Designing a minibinder against the toxin PasT (RatA)

The target is the ribosome association toxin PasT (RatA) of the RatAB toxin-antitoxin module, from Streptosporangiaceae.

Target sequence: MPQISATAFVPASAAELRQIVREGIGLPTLAPHVLEVEPQSDGTARWSVLLNGSRVGWTQREATTSGQRLVFTQTQGDFDSLAVTWTFAPDCAGTWVGLNIAFHLGIDGLAPLLDPIWAQSLRAHADLLLSALASAKEPNDHD

Starting binder sequence: SKEEKKKEYEERIKEALKILKEKKKTYPKKDKKRVFRLFLNTIVLFKINPDFFFNPNKKLTKKEQEELEKKNEIIENLDLDGLEELFDKLQ

In silico complex, binder last:
Amino acid sequence: MPQISATAFVPASAAELRQIVREGIGLPTLAPHVLEVEPQSDGTARWSVLLNGSRVGWTQREATTSGQRLVFTQTQGDFDSLAVTWTFAPDCAGTWVGLNIAFHLGIDGLAPLLDPIWAQSLRAHADLLLSALASAKEPNDHD
Amino acid sequence: SKEEKKKEYEERIKEALKILKEKKKTYPKKDKKRVFRLFLNTIVLFKINPDFFFNPNKKLTKKEQEELEKKNEIIENLDLDGLEELFDKLQ
Repeated sequence: MPQISATAFVPASAAELRQIVREGIGLPTLAPHVLEVEPQSDGTARWSVLLNGSRVGWTQREATTSGQRLVFTQTQGDFDSLAVTWTFAPDCAGTWVGLNIAFHLGIDGLAPLLDPIWAQSLRAHADLLLSALASAKEPNDHD
Repeated sequence: SKEEKKKEYEERIKEALKILKEKKKTYPKKDKKRVFRLFLNTIVLFKINPDFFFNPNKKLTKKEQEELEKKNEIIENLDLDGLEELFDKLQ
């Protein structure tokens, strides 16, 4: 199963960042390529993002996790399988935030050719999202 | 190095296109729509600005972003027959 990882330092507490990610509804404001994060009545959340300029959507559910991790798995959507793991490691004046995305496109015979391309797209998504979190928490704005 | 990466992706795209043309009849109908859409989205972005694939901090220009959104909206709203028609017309 192909996977990507990204990490960034965010000058905010791990608890605050974990809650922002867990709720998710504020992420489209921070990172415009995240088009929608909508909680559902059954405890899942619908995600829609812009990957390679196209709308890619999935519904995810939070799996049982420990306090420094949030794990989400796709229940239905545009991937054959998708697992998103967030980590929050406190450090001095902030948090090292990690994002790992494991995916399977489920395209018979084409995985070796297409997986690297789509891994690069998911890595770009992860980098943009972490950069948006880091920028949103920098103390250069007074608000 | 950017030119080498561009040629590498062009070769990967050509190989994927060849496989898809040979195998399209063997994919289940539900997978065909997803496969064609994913592949077409990749091709459109690559043709509009291939450097976007190699530079994660690169931003598309306003004109490029508008063109990408227009083309991908068309692809998103097509049924399987329309997607297959666009796929068969790939350059």

All structures and effects on binding here are a prediction model's estimates, not measurements.

1. The first variant carries Glu69→Ile in binder helix 4, and predicted binding is greatly improved. The glutamate has no lasting contact, whereas isoleucine rests against target Leu50 and Gly53, a nonpolar patch that presumably suits a hydrocarbon side chain better than a charge. The binder also shifts, rearranging the contacts of helix 1, so the benefit may not be purely local. This variant becomes the template, the design on which further replacements are made.

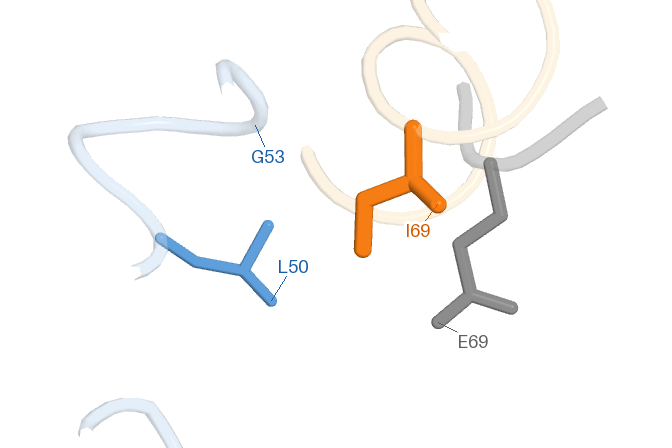
Glu69→Ile beside target Leu50 and Gly53, with the old side chain gray, the new one orange and target residues blue. In every panel, a dashed line is a polar contact in that particular model; only those that persist from model to model count as bonds in the text.

2. Ile19→Leu in helix 1 and Arg37→Lys in helix 2 together improve predicted binding. Leucine keeps the contact with target Gly109 but gives up Leu110, which binder Ala16 now touches. Lysine preserves arginine's salt bridge to target Asp78 and hydrogen bond to the Arg55 backbone, and also lies against Asp78. The credit cannot be divided, and both replacements enter the template.

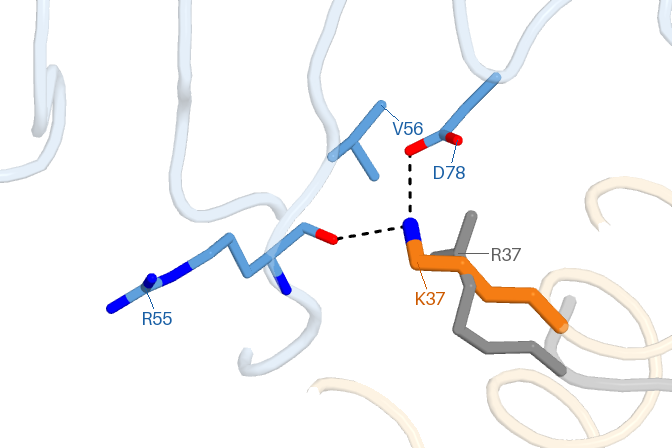
Arg37→Lys with target Arg55, Val56 and Asp78.

3. With Phe52→Leu in helix 3, predicted binding is essentially unchanged. The ring lies against target Ile117 and Gln120, which leucine only grazes. Binder Leu45 now reaches Ile117, perhaps compensating. The template keeps Phe52.

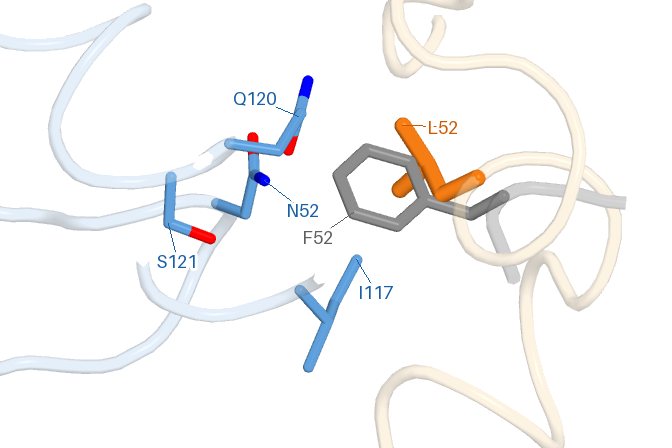
Phe52→Leu near target Asn52, Ile117 and Gln120.

4. Glu10→Asp in helix 1 reduces predicted binding. Neither residue has a lasting target contact, so the contacts offer no explanation. Aspartate generally favors helices less than glutamate, which could matter. Glu10 stays.

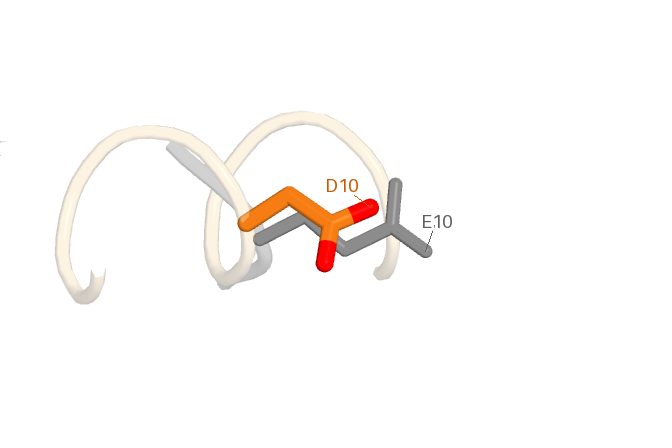
Glu10→Asp, with no target residue close enough to draw.

5. Combining Thr42→Val in helix 2 with Phe52→His greatly reduces predicted binding. Valine keeps threonine's contact with target Leu114 and touches Ile117 and Trp118, but lacks the hydroxyl that hydrogen-bonds to Trp118. The more polar histidine loses phenylalanine's hold on target Ile117 and Gln120. Either loss could contribute, and neither replacement is kept.

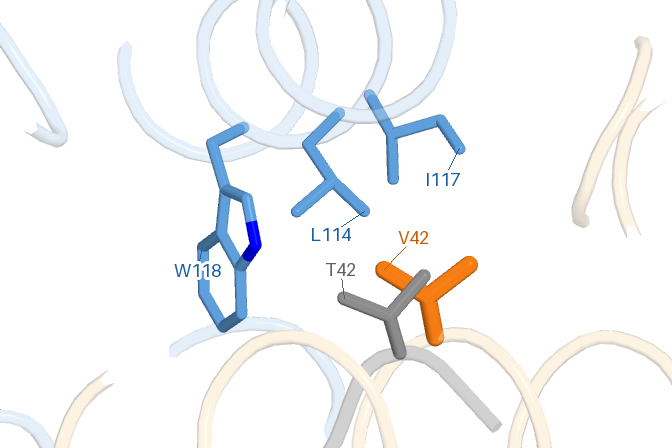
Thr42→Val among target Leu114, Ile117 and Trp118.

6. Predicted binding is about the same after Ala16→Ser in helix 1 and Val35→Ile in helix 2. Serine only brushes target Leu110, against which alanine sits, while isoleucine meets target Ile107 as valine does. These modest changes appear tolerable together, but the template stays.

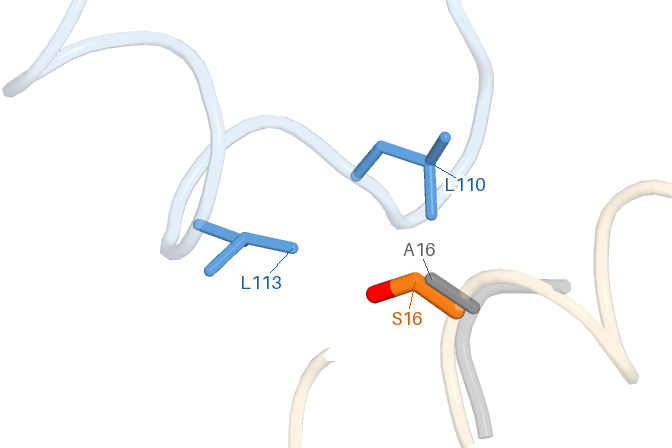
Ala16→Ser beside target Leu110 and Leu113.

7. The helix 2 pair Arg34→Met and Lys37→Ile greatly reduces predicted binding. The variant cannot be placed reliably on the target, so its contacts are unknown. In the template, Arg34 forms a salt bridge with target Asp80 and a hydrogen bond to the Leu105 backbone, while Lys37 pairs with Asp78. Removing both positive charges probably leaves this acidic patch without partners. The pair is discarded.

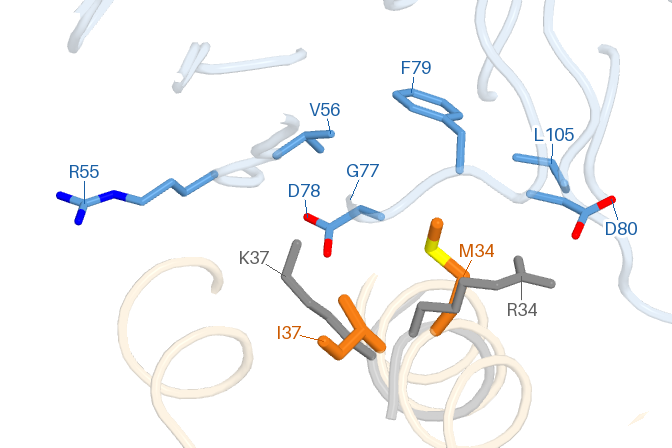
Arg34→Met and Lys37→Ile, laid onto the template's pose, near target Arg55, Asp78, Asp80 and Leu105.

8. Ala16→Ser returns with Leu40→Phe in helix 2, and predicted binding is reduced. Serine again makes only glancing contact, and binder Tyr9 and Arg12 lose target Leu113. Neither residue at position 40 engages the target. Since serine was tolerated in variant 6, suspicion falls on the bulky ring, perhaps acting through the binder's fold, but it is not tested alone. Neither is adopted.

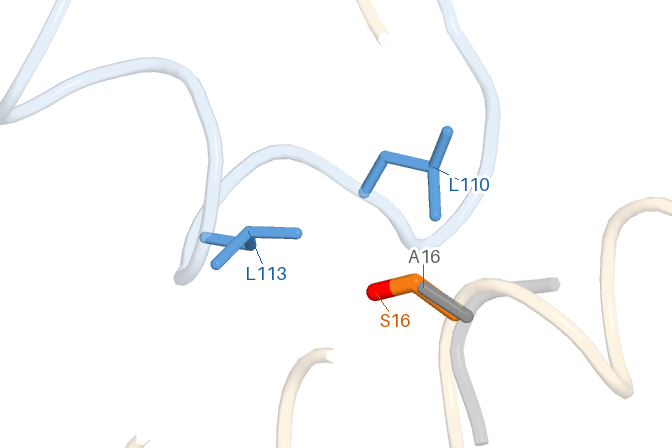
Ala16→Ser next to target Leu110 and Leu113.

9. Tyr9→Glu in helix 1 sharply reduces predicted binding. Tyrosine leans on target Leu113, which glutamate hardly reaches, and binder Arg12 and Ala16 lose their contacts with Leu113 and Leu110, respectively. A carboxylate is probably poor cover for this hydrophobic surface. Tyr9 stays.

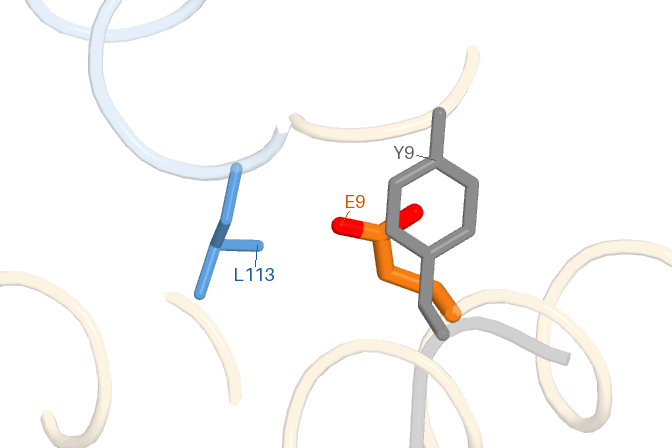
Tyr9→Glu beside target Leu113.

10. Predicted binding is reduced by Leu19→Ile together with Thr42→Val. Isoleucine, the starting residue, regains target Leu110 as binder Ala16 loses it. Valine again trades the hydrogen bond to target Trp118 for nonpolar contact. Both variants with Val42 fare worse, which hints that the hydroxyl matters, though neither isolates it. The template stands.

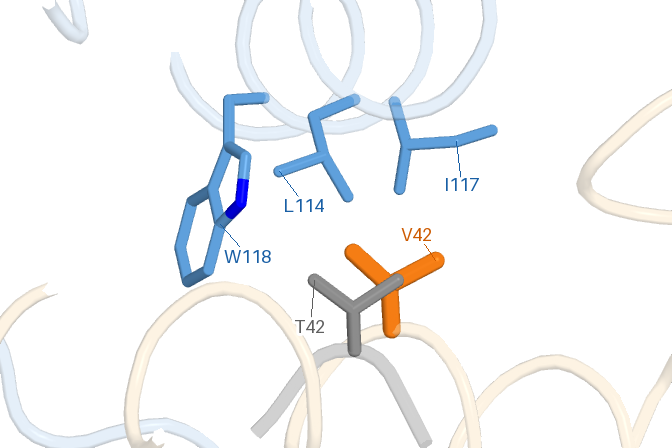
Thr42→Val with target Leu114, Ile117 and Trp118.

11. With Leu20→Tyr in helix 1 and Ile69→Ala, predicted binding is greatly reduced. Tyrosine still meets target Leu110, but alanine no longer reaches Leu50 and Gly53, and the binder shifts. Variant 1 makes the lost isoleucine a likely cause, although the larger residue at position 20 may also hurt. Both are dropped.

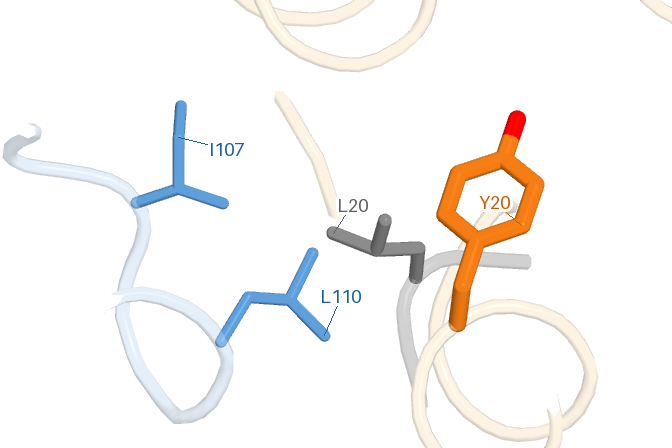
Leu20→Tyr near target Ile107 and Leu110.

12. Leu38→Val in helix 2 greatly reduces predicted binding. Both residues touch target Ile107 and Trp118, and the only loss is between binder Asn41 and Trp118, so the contacts explain little. The shorter, β-branched valine may fill the space less well and destabilize the helix. Leu38 remains.

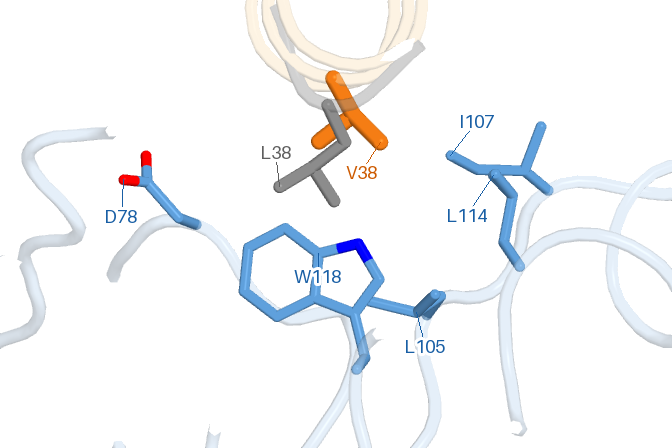
Leu38→Val among target Leu105, Ile107, Leu114 and Trp118.

13. Asn41→Ala in helix 2 and Glu64→Gln in helix 4 leave predicted binding much as it was. Alanine keeps asparagine's contact with target Trp118 but loses Ser54, and neither residue at position 64 engages the target. The amide at position 41 seems dispensable. The template is retained.

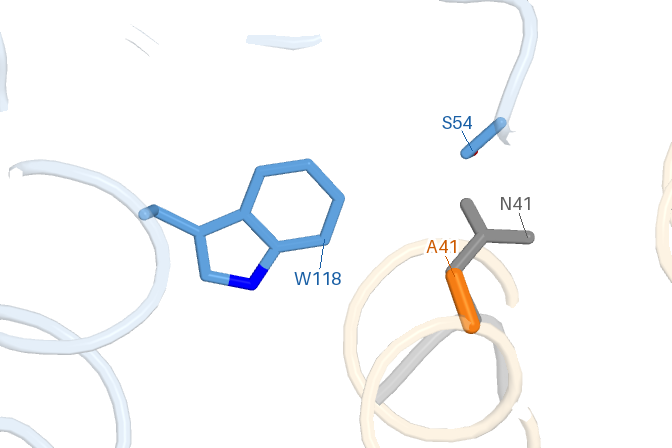
Asn41→Ala beside target Ser54 and Trp118.

14. Predicted binding is greatly reduced when Tyr9→His accompanies Lys37→Asn. The binder shifts, and histidine leaves target Leu113 to touch Ile117 and hydrogen-bond to Gln120. The short, neutral asparagine loses lysine's links to target Asp78 and Arg55. The new hydrogen bond apparently cannot offset these losses, and neither replacement is kept.

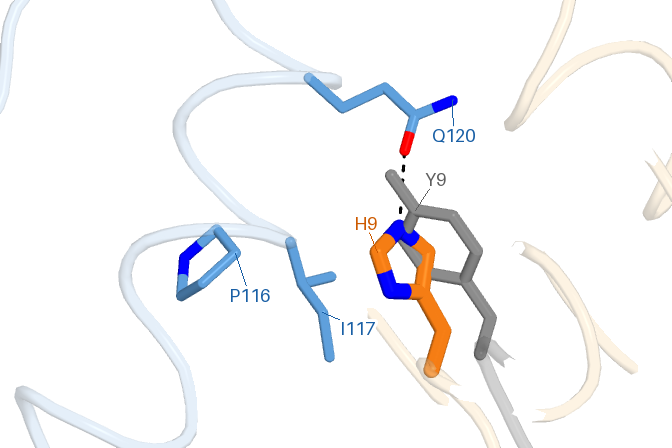
Tyr9→His near target Pro116, Ile117 and Gln120, with the old binder laid onto the new pose.

15. Tyr9→Val plus Phe53→Gln in helix 3 also reduces predicted binding greatly. Valine falls short of target Leu113, and the polar glutamine only skims Ile117, where phenylalanine rests. Binder Phe46 now touches both, seemingly without making up for the missing rings. The template keeps both aromatics.

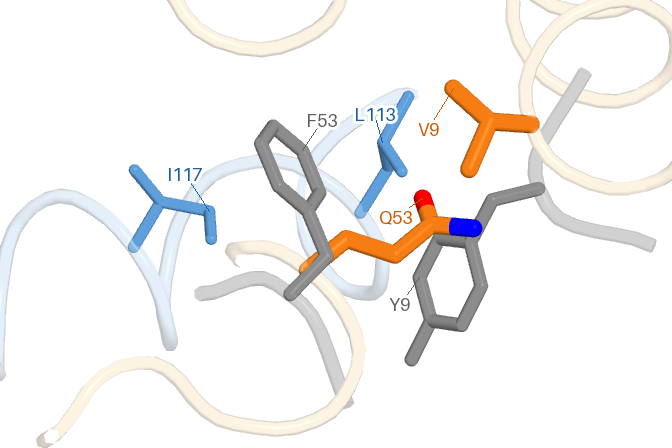
Tyr9→Val and Phe53→Gln with target Leu113 and Ile117.

16. Lys37→Trp alone brings a large reduction in predicted binding. Tryptophan lies against target Val56, Asp78 and Trp118, but forfeits the salt bridge to Asp78 and the hydrogen bond to the Arg55 backbone. Alongside variants 7 and 14, this suggests that the site needs a long, positively charged side chain more than bulk. Lys37 stays.

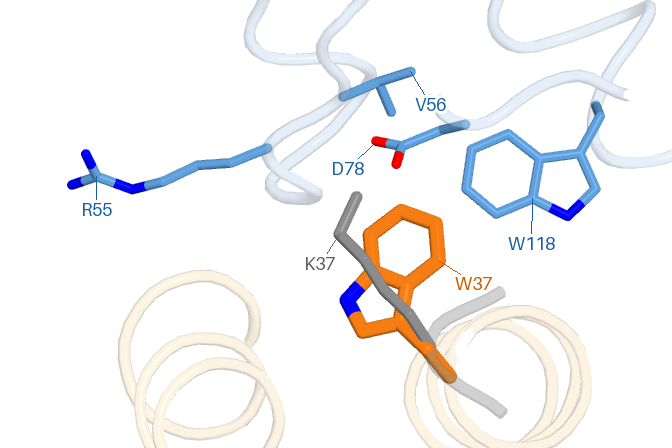
Lys37→Trp among target Arg55, Val56, Asp78 and Trp118.

17. After Phe53→Leu, predicted binding is greatly reduced. Leucine still touches target Ile117, but binder Phe52 no longer does. Hydrophobicity alone seems insufficient here, and the ring may also brace its neighbors. Phe53 is retained.

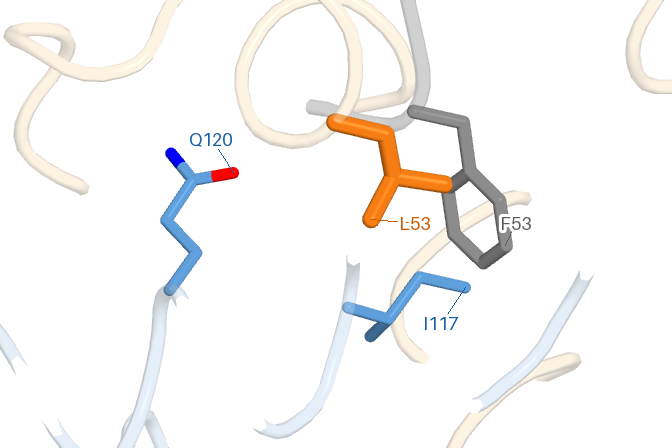
Phe53→Leu near target Ile117 and Gln120.

18. Glu76→Trp in helix 4 reduces predicted binding steeply. Glutamate lies against target Arg55, whose charge it may complement. Tryptophan spreads over Arg55, Val56 and Gly57, while binder Lys37 loses its hydrogen bond to the Arg55 backbone and Leu19 leaves target Gly109. The broader contact apparently does not repay that disruption, so Glu76 stays.

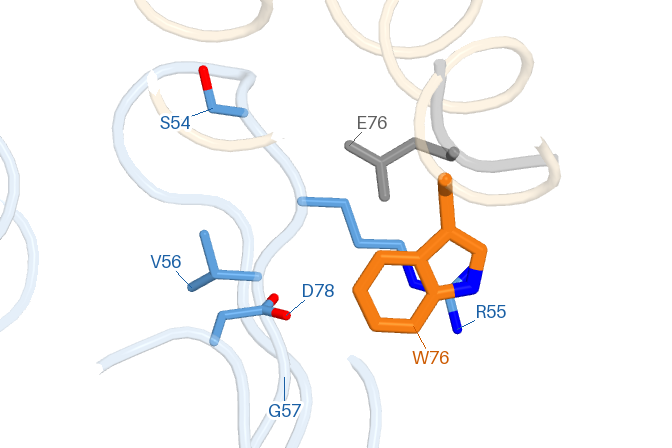
Glu76→Trp beside target Arg55, Val56 and Gly57.

The best design overall is variant 2, carrying Glu69→Ile, Ile19→Leu and Arg37→Lys. Its predicted binding is greatly improved over the start, and its interface is modelled with confidence.

Final binder sequence: SKEEKKKEYEERIKEALKLLKEKKKTYPKKDKKRVFKLFLNTIVLFKINPDFFFNPNKKLTKKEQEELIKKNEIIENLDLDGLEELFDKLQ

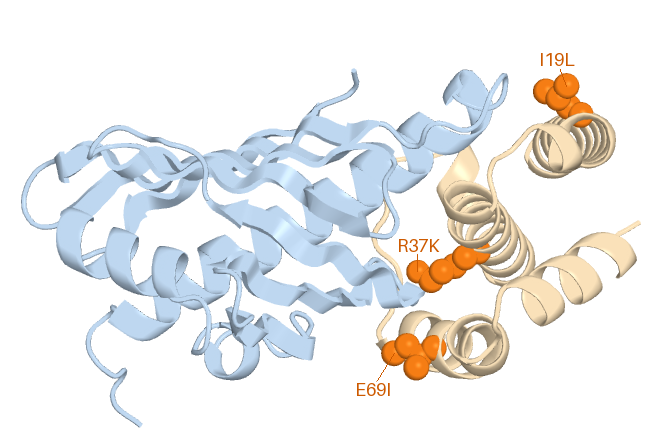
The final complex, with the target pale blue, the binder pale orange and side chains that differ from the start as orange spheres.

On the target's nonpolar surfaces, the predictions favor well-fitted hydrophobic side chains: binder Ile69 against target Leu50 and Gly53, Leu38 against Ile107 and Trp118, and the rings of Tyr9 and Phe53 against Leu113 and Ile117. At the acidic patch, they favor lysine or arginine at binder position 37, reaching target Asp78 and the Arg55 backbone. Binder Arg34, paired with target Asp80, and Thr42, hydrogen-bonded to Trp118, also look worth keeping, though neither is tested alone. Binder positions 16, 35, 41 and 64 appear more forgiving, and position 52 accepts leucine.

The predictions argue against shrinking the hydrophobic anchors, putting an acid at binder position 9, removing the charge at 37, or placing tryptophan at 37 or 76. Here, extra contact seems to be no substitute for matching shape and charge.